Substitutions in a minibinder against a DUF7007 protein

The target was a DUF7007 domain-containing protein from Pseudomonadota.

Target sequence: MRAINWGPTHSITELFSGCSVLDCSNHGGVIVSRETLHTHVYFEKLKLLDLSKFELESGDYAFEQDCDSSIVLALIPRDILKSHYDYCSTESGYKEFQNSCLDIIKNFNPEIYSAIFE

Starting binder sequence: SIEAELDRLLAIAEEKIRRRRHFSPESRRRLAAAAEAFEREGASFPPEVRERNRRAIMRLAVSFGMLDLLRKR

Predicted starting complex, target first:
Amino acid sequence: MRAINWGPTHSITELFSGCSVLDCSNHGGVIVSRETLHTHVYFEKLKLLDLSKFELESGDYAFEQDCDSSIVLALIPRDILKSHYDYCSTESGYKEFQNSCLDIIKNFNPEIYSAIFE
Amino acid sequence: SIEAELDRLLAIAEEKIRRRRHFSPESRRRLAAAAEAFEREGASFPPEVRERNRRAIMRLAVSFGMLDLLRKR
Repeated sequence: MRAINWGPTHSITELFSGCSVLDCSNHGGVIVSRETLHTHVYFEKLKLLDLSKFELESGDYAFEQDCDSSIVLALIPRDILKSHYDYCSTESGYKEFQNSCLDIIKNFNPEIYSAIFE
Repeated sequence: SIEAELDRLLAIAEEKIRRRRHFSPESRRRLAAAAEAFEREGASFPPEVRERNRRAIMRLAVSFGMLDLLRKR
């Protein structure tokens, strides 16, 4: 269990209920509520893994922007992301976005990459 | 030029990912400035240059965790 040390929040983008992107002064990332991570269909494979290193004292999950947030972003379908990010407005743009996330996961969380993304 | 700056930032991003290091405040500032310049000047570029720069900005925004740069207005 860990506390967030990202500094003051400058902006929040709620992708859907219980899943938000935070841009903070020192850092940032993706926050997923405990309920959403364990119940949402997007996360049905992710919830089966040991996620204790991402868990906050609140029970919610924090995925840091440089290394961890790509785990969540790669699992979100285009229909959701296209509402928030222009680059995802096309299928080819979405696939490139997803591939960029996958490269980061492969490097920083290879065991999660193997378990979920191949 | 915007292209040259984005190429330099992409090289930094690839090295940082390979070495598992976080990105500096300076690199984040440079990306924000390049994205702003692209927004200001992008219509004046040939379409293939615009798309290449747009792709580079997307890759960097994902790597730096600066997704606000990709947000719809």

All structures and binding effects described here were computed, and none is an experimental measurement.

In the first step, the L67N variant showed poorer predicted binding than the starting design, which remained the baseline. The binder's L67, in the loop after helix 3, had rested against target V21, L73, Y85 and F97. Asparagine kept V21 and hydrogen-bonded to Y85 but lost L73 and F97. Nearby polar contacts shifted, with binder R71 gaining a salt bridge to target D23, but apparently did not repay the lost hydrophobic packing.

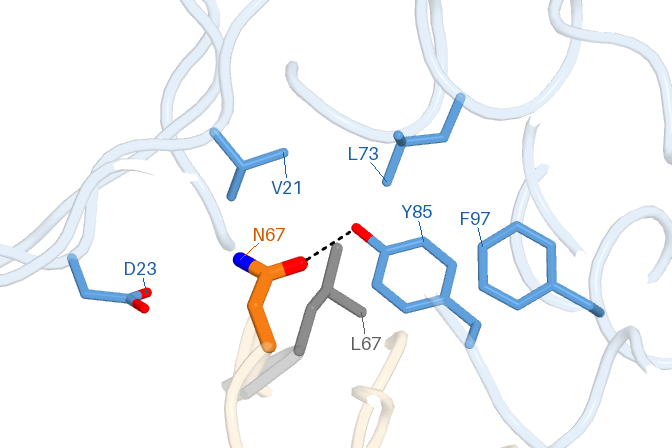
L67N, with the old side chain in gray, the new one in orange, and target V21, D23, L73, Y85 and F97 in blue. In every panel, a dashed line is a polar contact in that particular model; the text counts only contacts that most of the models share.

The prediction for L70F+K72R, in the same loop, was a large loss in affinity. Phenylalanine kept leucine's contact with target Y85 but exchanged F97 for Y87. Arginine preserved lysine's hydrogen bonds to the target backbone at K82 and H84, packed more widely and added a salt bridge to D86. Extra contacts evidently did not ensure a better design, although this step could not apportion the loss.

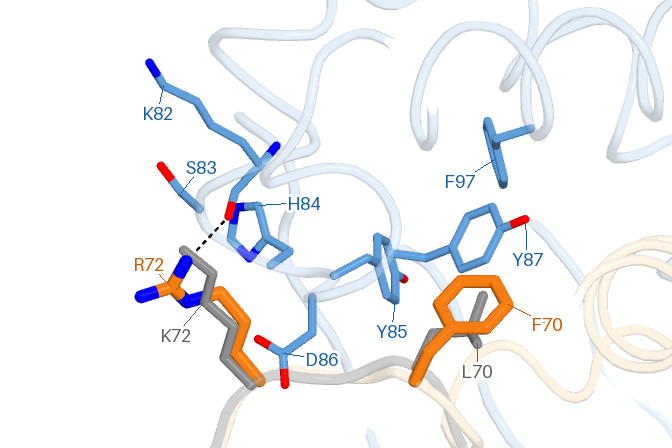
L70F+K72R beside target K82 through Y87 and F97.

With L70K, the target was expected to be held much more weakly. The binder's leucine had lain against target Y85 and F97 while its backbone hydrogen-bonded to that of D86. The lysine variant could not be placed reliably on the target, plausibly because a charged side chain was a poor match for these aromatic rings.

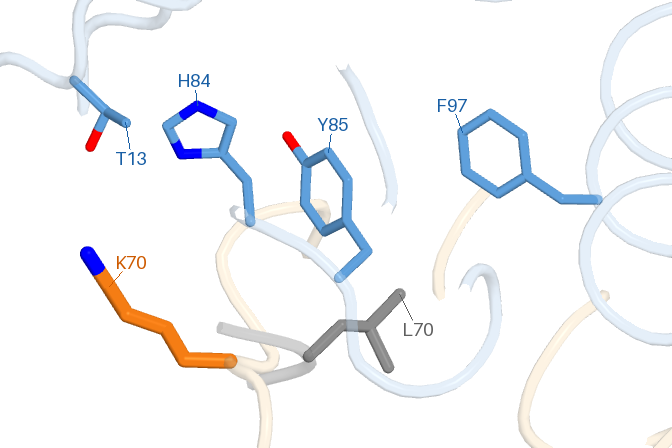
L70K with target T13, H84, Y85 and F97.

Swapping in M58H, on helix 3, gave a far weaker binder in the prediction. Methionine had fitted against target Y87, E96 and F97, and with histidine no dependable bound structure emerged. A rigid, polar ring probably could not follow a surface that had suited a flexible, nonpolar chain.

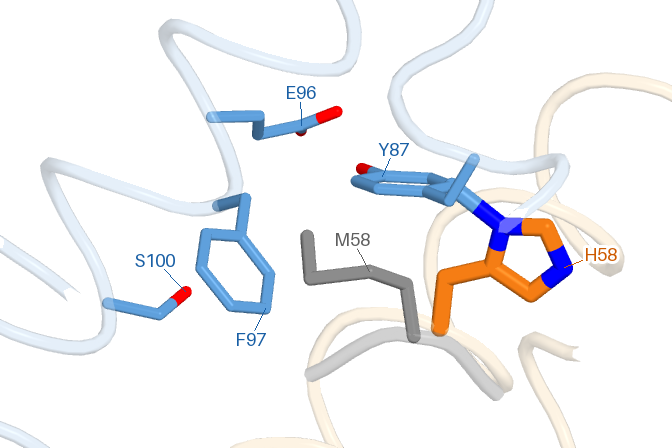
M58H with target Y87, E96, F97 and S100.

The modelled grip of I17V+R20K was about as tight as before, and the baseline stood. On helix 1, valine touched target N107 and F108 as isoleucine had. In the following loop, lysine stayed against F108 but gave up arginine's hydrogen bond to the N107 backbone. This part of the interface seemed tolerant of conservative substitutions.

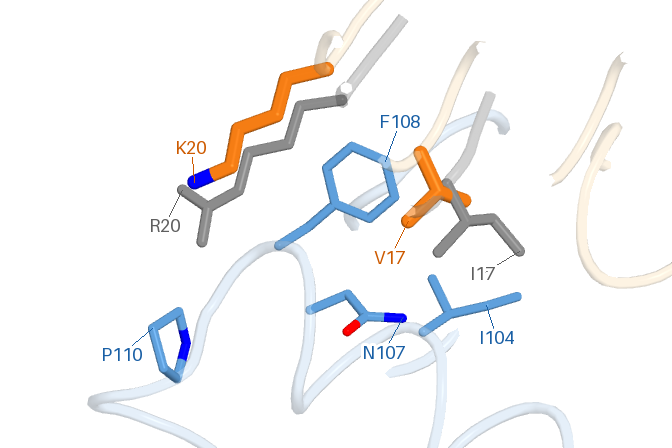
I17V+R20K near target I104, N107, F108 and P110.

Against the baseline, L67P lost heavily on predicted binding. Leucine's contacts with target V21, L73, Y85 and F97 gave way to a complex too uncertain to interpret. Proline may have distorted the binder's loop, and, like asparagine, it lacked the hydrophobic reach that this patch appeared to need.

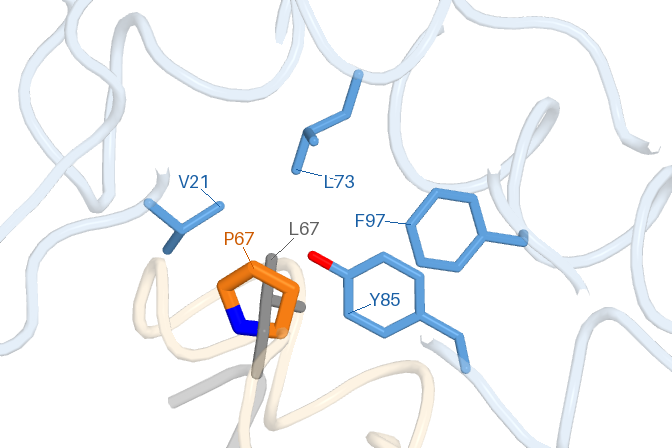
L67P with target V21, L73, Y85 and F97.

The F23A variant showed better predicted binding and became the baseline. In the loop after helix 1, the binder's phenylalanine had only grazed target D66. With alanine, the backbone at this position hydrogen-bonded to D66, although binder I17 lost contact with target F108. Removing a bulky, little-used ring may have let the main chain approach the aspartate.

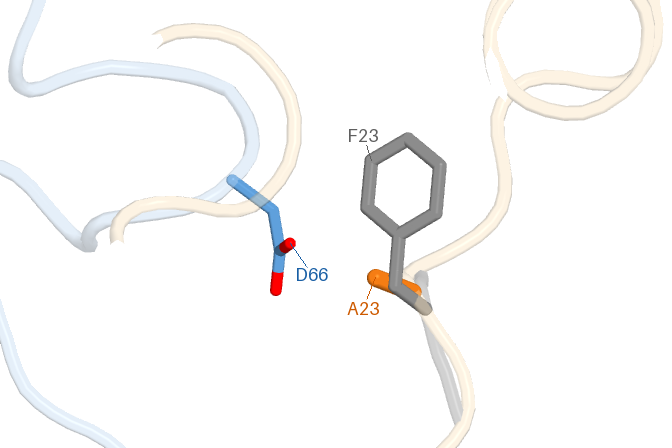
F23A beside target D66.

For G65P, the computed result was a large loss in affinity. The binder's glycine, just past helix 3, had made little contact with target Q65, and the proline variant had no trustworthy placement. So slight a contact could hardly explain the loss. More likely, the turn out of the helix needed backbone angles open to glycine and closed to proline.

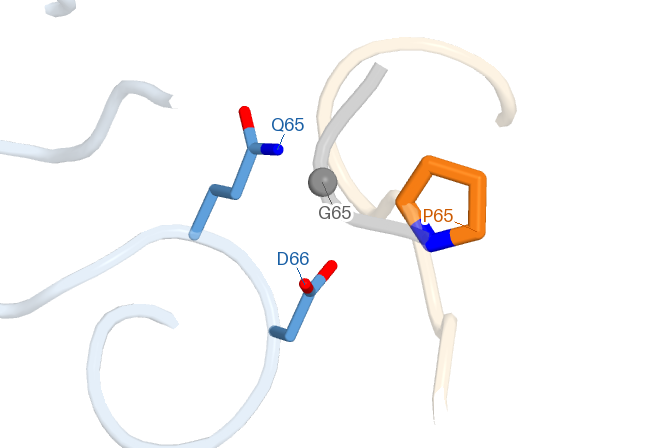
G65P near target Q65 and D66.

With S63A, on helix 3, the target was predicted to be held more tightly, and the substitution joined F23A in the baseline. Serine and alanine both merely brushed target D66 and I104, so the contacts did not explain the gain. Alanine's greater preference for helices may have helped.

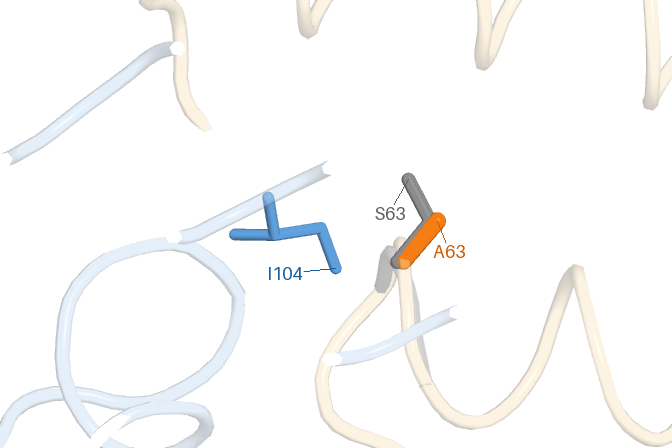
S63A beside target I104.

Swapping in L67Y left predicted binding much like that of the baseline, and leucine was retained. Tyrosine kept the loop's contacts with target L73 and Y85, lost F97, reached V21 and hydrogen-bonded to S69. Taken with asparagine and proline, this suggested that the position needed a substantial hydrophobic body but could accept a polar tip.

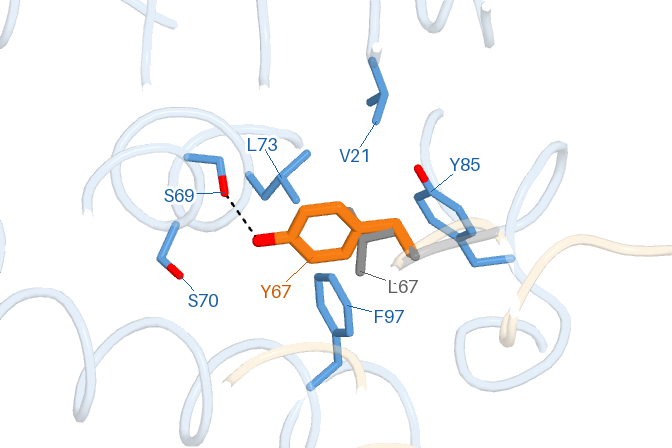
L67Y among target V21, S69, S70, L73, Y85 and F97.

The modelled grip of R55W+G65T was far looser than before, with no reliable bound arrangement. On helix 3, tryptophan removed the charge that had allowed binder R55 a salt bridge to target E96. Threonine put a branched side chain where glycine had skimmed target Q65 and D66. Either substitution, or both, could have been responsible.

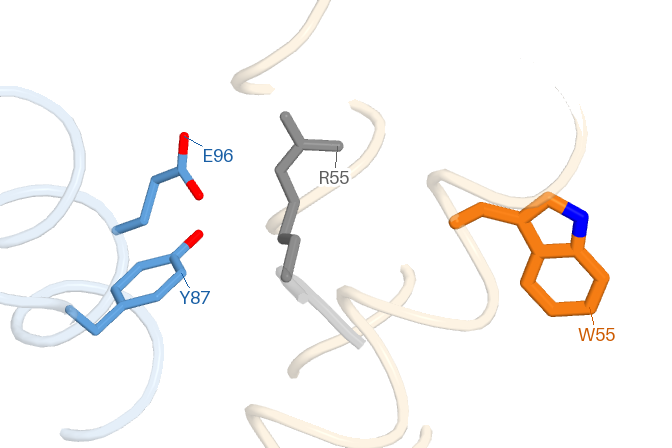
R55W near target Y87 and E96, with the variant laid onto the earlier design's pose.

Against the baseline, K72N roughly tied on predicted binding and was not kept. Near the binder's C terminus, asparagine preserved lysine's hydrogen bonds to the target backbone at K82 and H84 and added others at S83 and D86. These may have done little more than replace bonds to water.

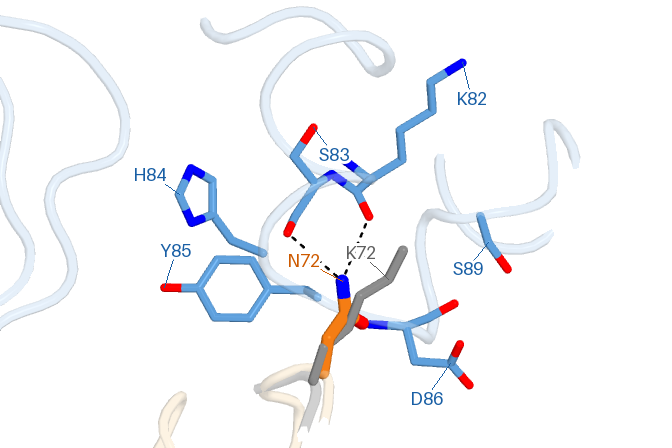
K72N alongside target K82 through D86 and S89.

The G65R variant showed much poorer predicted binding. Whereas the loop glycine had sat lightly by target Q65 and D66, arginine hydrogen-bonded to Y87 and S100 and formed a salt bridge with E96. The binder had docked differently, so these were not simply additions to the existing interface. As with proline and possibly threonine, the original fit seemed to depend on glycine's small size or flexibility.

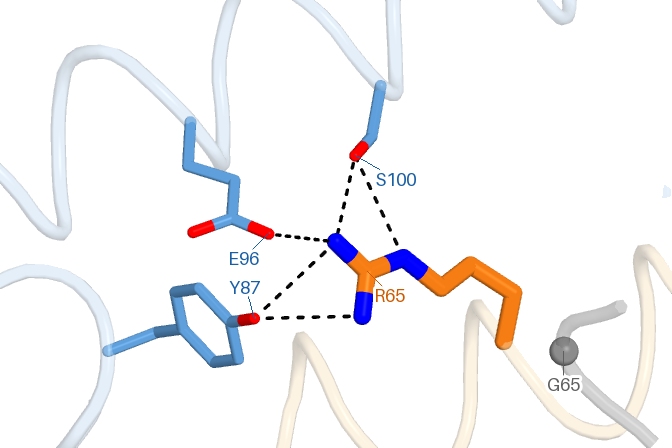
G65R with target Y87, E96 and S100, the old binder laid onto the new pose.

The prediction for V62E+F64N, both on helix 3, was a steep fall in affinity. The binder's valine had nestled against target F97, S100 and C101, while its phenylalanine had scarcely met Q65 and D66. No convincing complex was obtained. Placing a charge at the closely packed position was the likelier cause, though the pair alone could not establish that.

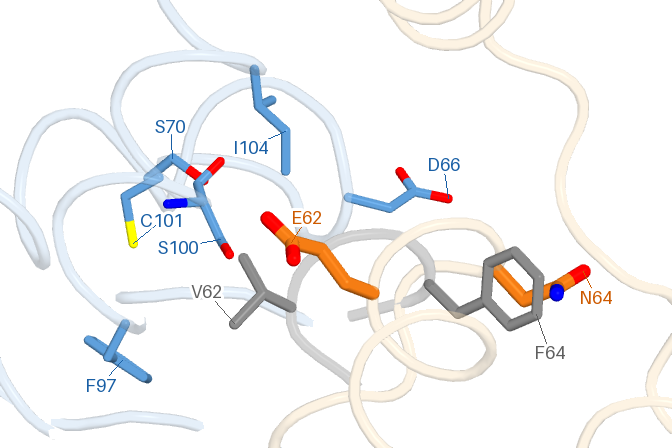
V62E+F64N laid onto the earlier design's pose, near target D66, F97, S100 and C101.

With V62E alone, the target was again expected to be held far more weakly, and the binder's placement remained unresolved. Glutamate was therefore sufficient for a large predicted loss without F64N. Taking valine's place against target F97, S100 and C101 would probably have stripped water from the carboxylate without supplying a countercharge.

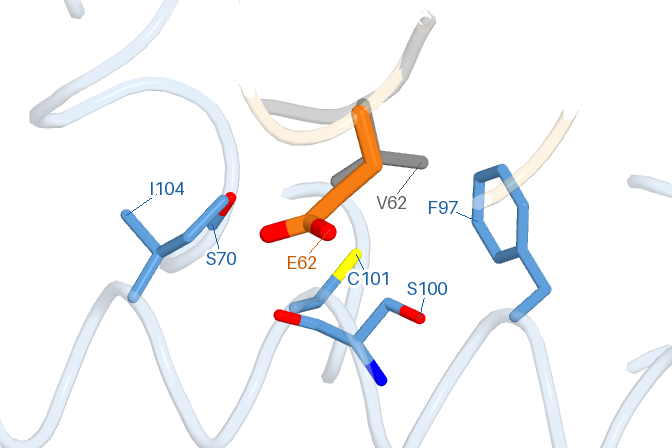
V62E laid onto the earlier design's pose, with target S70, F97, S100, C101 and I104.

Swapping in L70F by itself produced a weaker binder in the prediction. The loop kept its backbone bond to target D86 and its contact with Y85, but the ring again met Y87 instead of F97, suggesting that shape mattered as well as hydrophobicity. The larger loss with L70F+K72R hinted at an added cost from arginine, although the baseline had since changed.

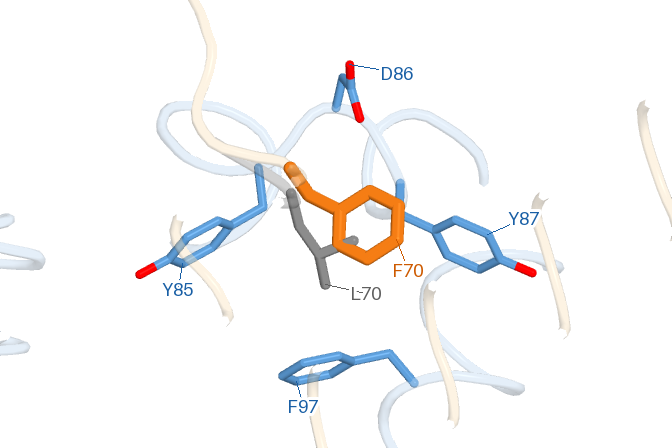
L70F with target Y85, D86, Y87 and F97.

The computed grip of the A63M variant was looser than before. Methionine on helix 3 settled against target I104, which alanine had hardly reached, and binder R59 gained a hydrogen bond to target S100 and a salt bridge to D103. These added contacts did not account for the loss; the longer side chain may have strained the fit.

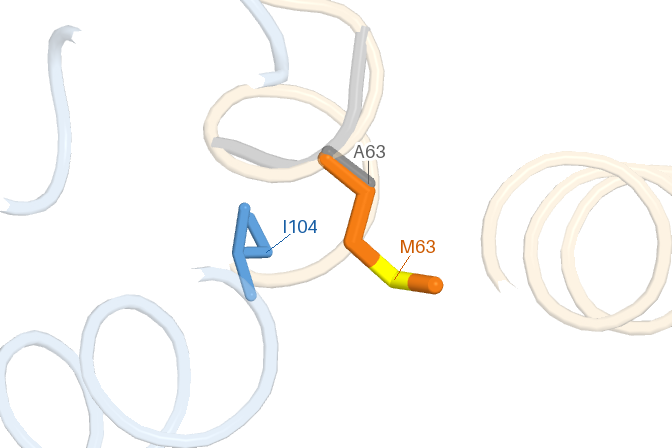
A63M beside target I104.

Against the baseline, R59K+R71L won on predicted binding and was carried forward. On helix 3, lysine remained as marginal to target S100 as arginine had been. In the C-terminal loop, leucine traded arginine's hydrogen bond to target T13 for packing against Y85. The added nonpolar contact was a plausible explanation, but neither substitution was tested alone.

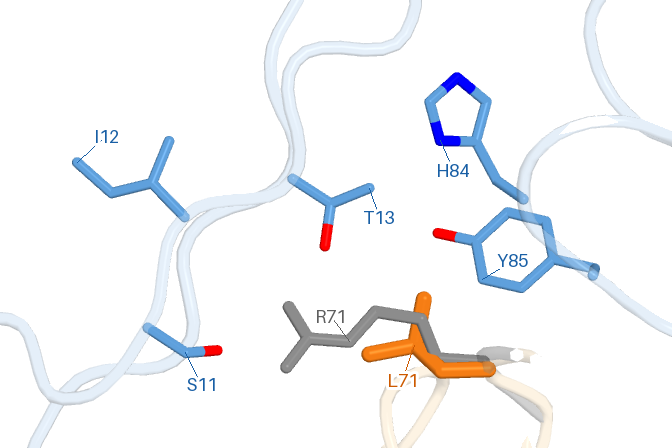
R71L with target S11, I12, T13, H84 and Y85.

The best design overall carried F23A+R59K+S63A+R71L. Its interface was modelled with confidence, and its predicted binding was far better than that of the starting design.

Final binder sequence: SIEAELDRLLAIAEEKIRRRRHASPESRRRLAAAAEAFEREGASFPPEVRERNRRAIMKLAVAFGMLDLLLKR

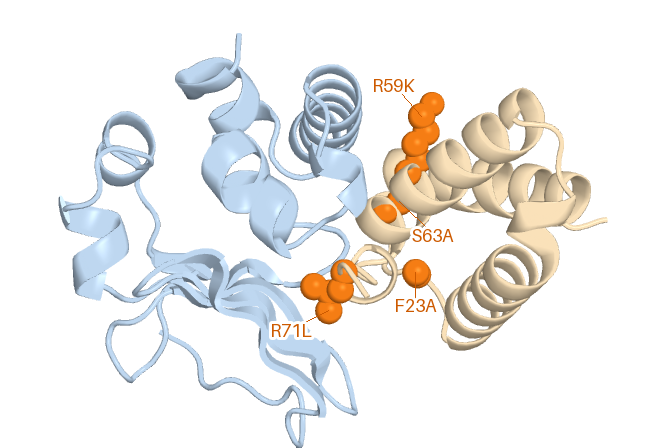
The whole final complex, with the target in pale blue, the binder in pale orange and side chains that differ from the start as orange spheres.

The predictions favored a binder that gathered nonpolar side chains around target Y85, Y87 and F97: flexible methionine at binder position 58, compact valine at 62, leucine or tyrosine at 67, and leucine at 70. Leucine at 71, introduced with lysine at 59, extended this group. Around it lay salt bridges from binder R54 and R55 to target D86 and E96, and backbone pairing of binder L70 and K72 with target D86 and H84. Binder I17 and R20 covered target N107 and F108 and tolerated conservative replacement, while binder K16, H22 and the A23 backbone hydrogen-bonded to target D66.

Where contact was light, the predictions favored small residues in the binder: alanine at 23 and 63 and glycine at 65. They disfavored charge at 62 or 70, histidine at 58, asparagine or proline at 67, phenylalanine at 70, and added bulk at 63 or 65. Extra hydrogen bonds and salt bridges were, by themselves, a poor guide to predicted affinity.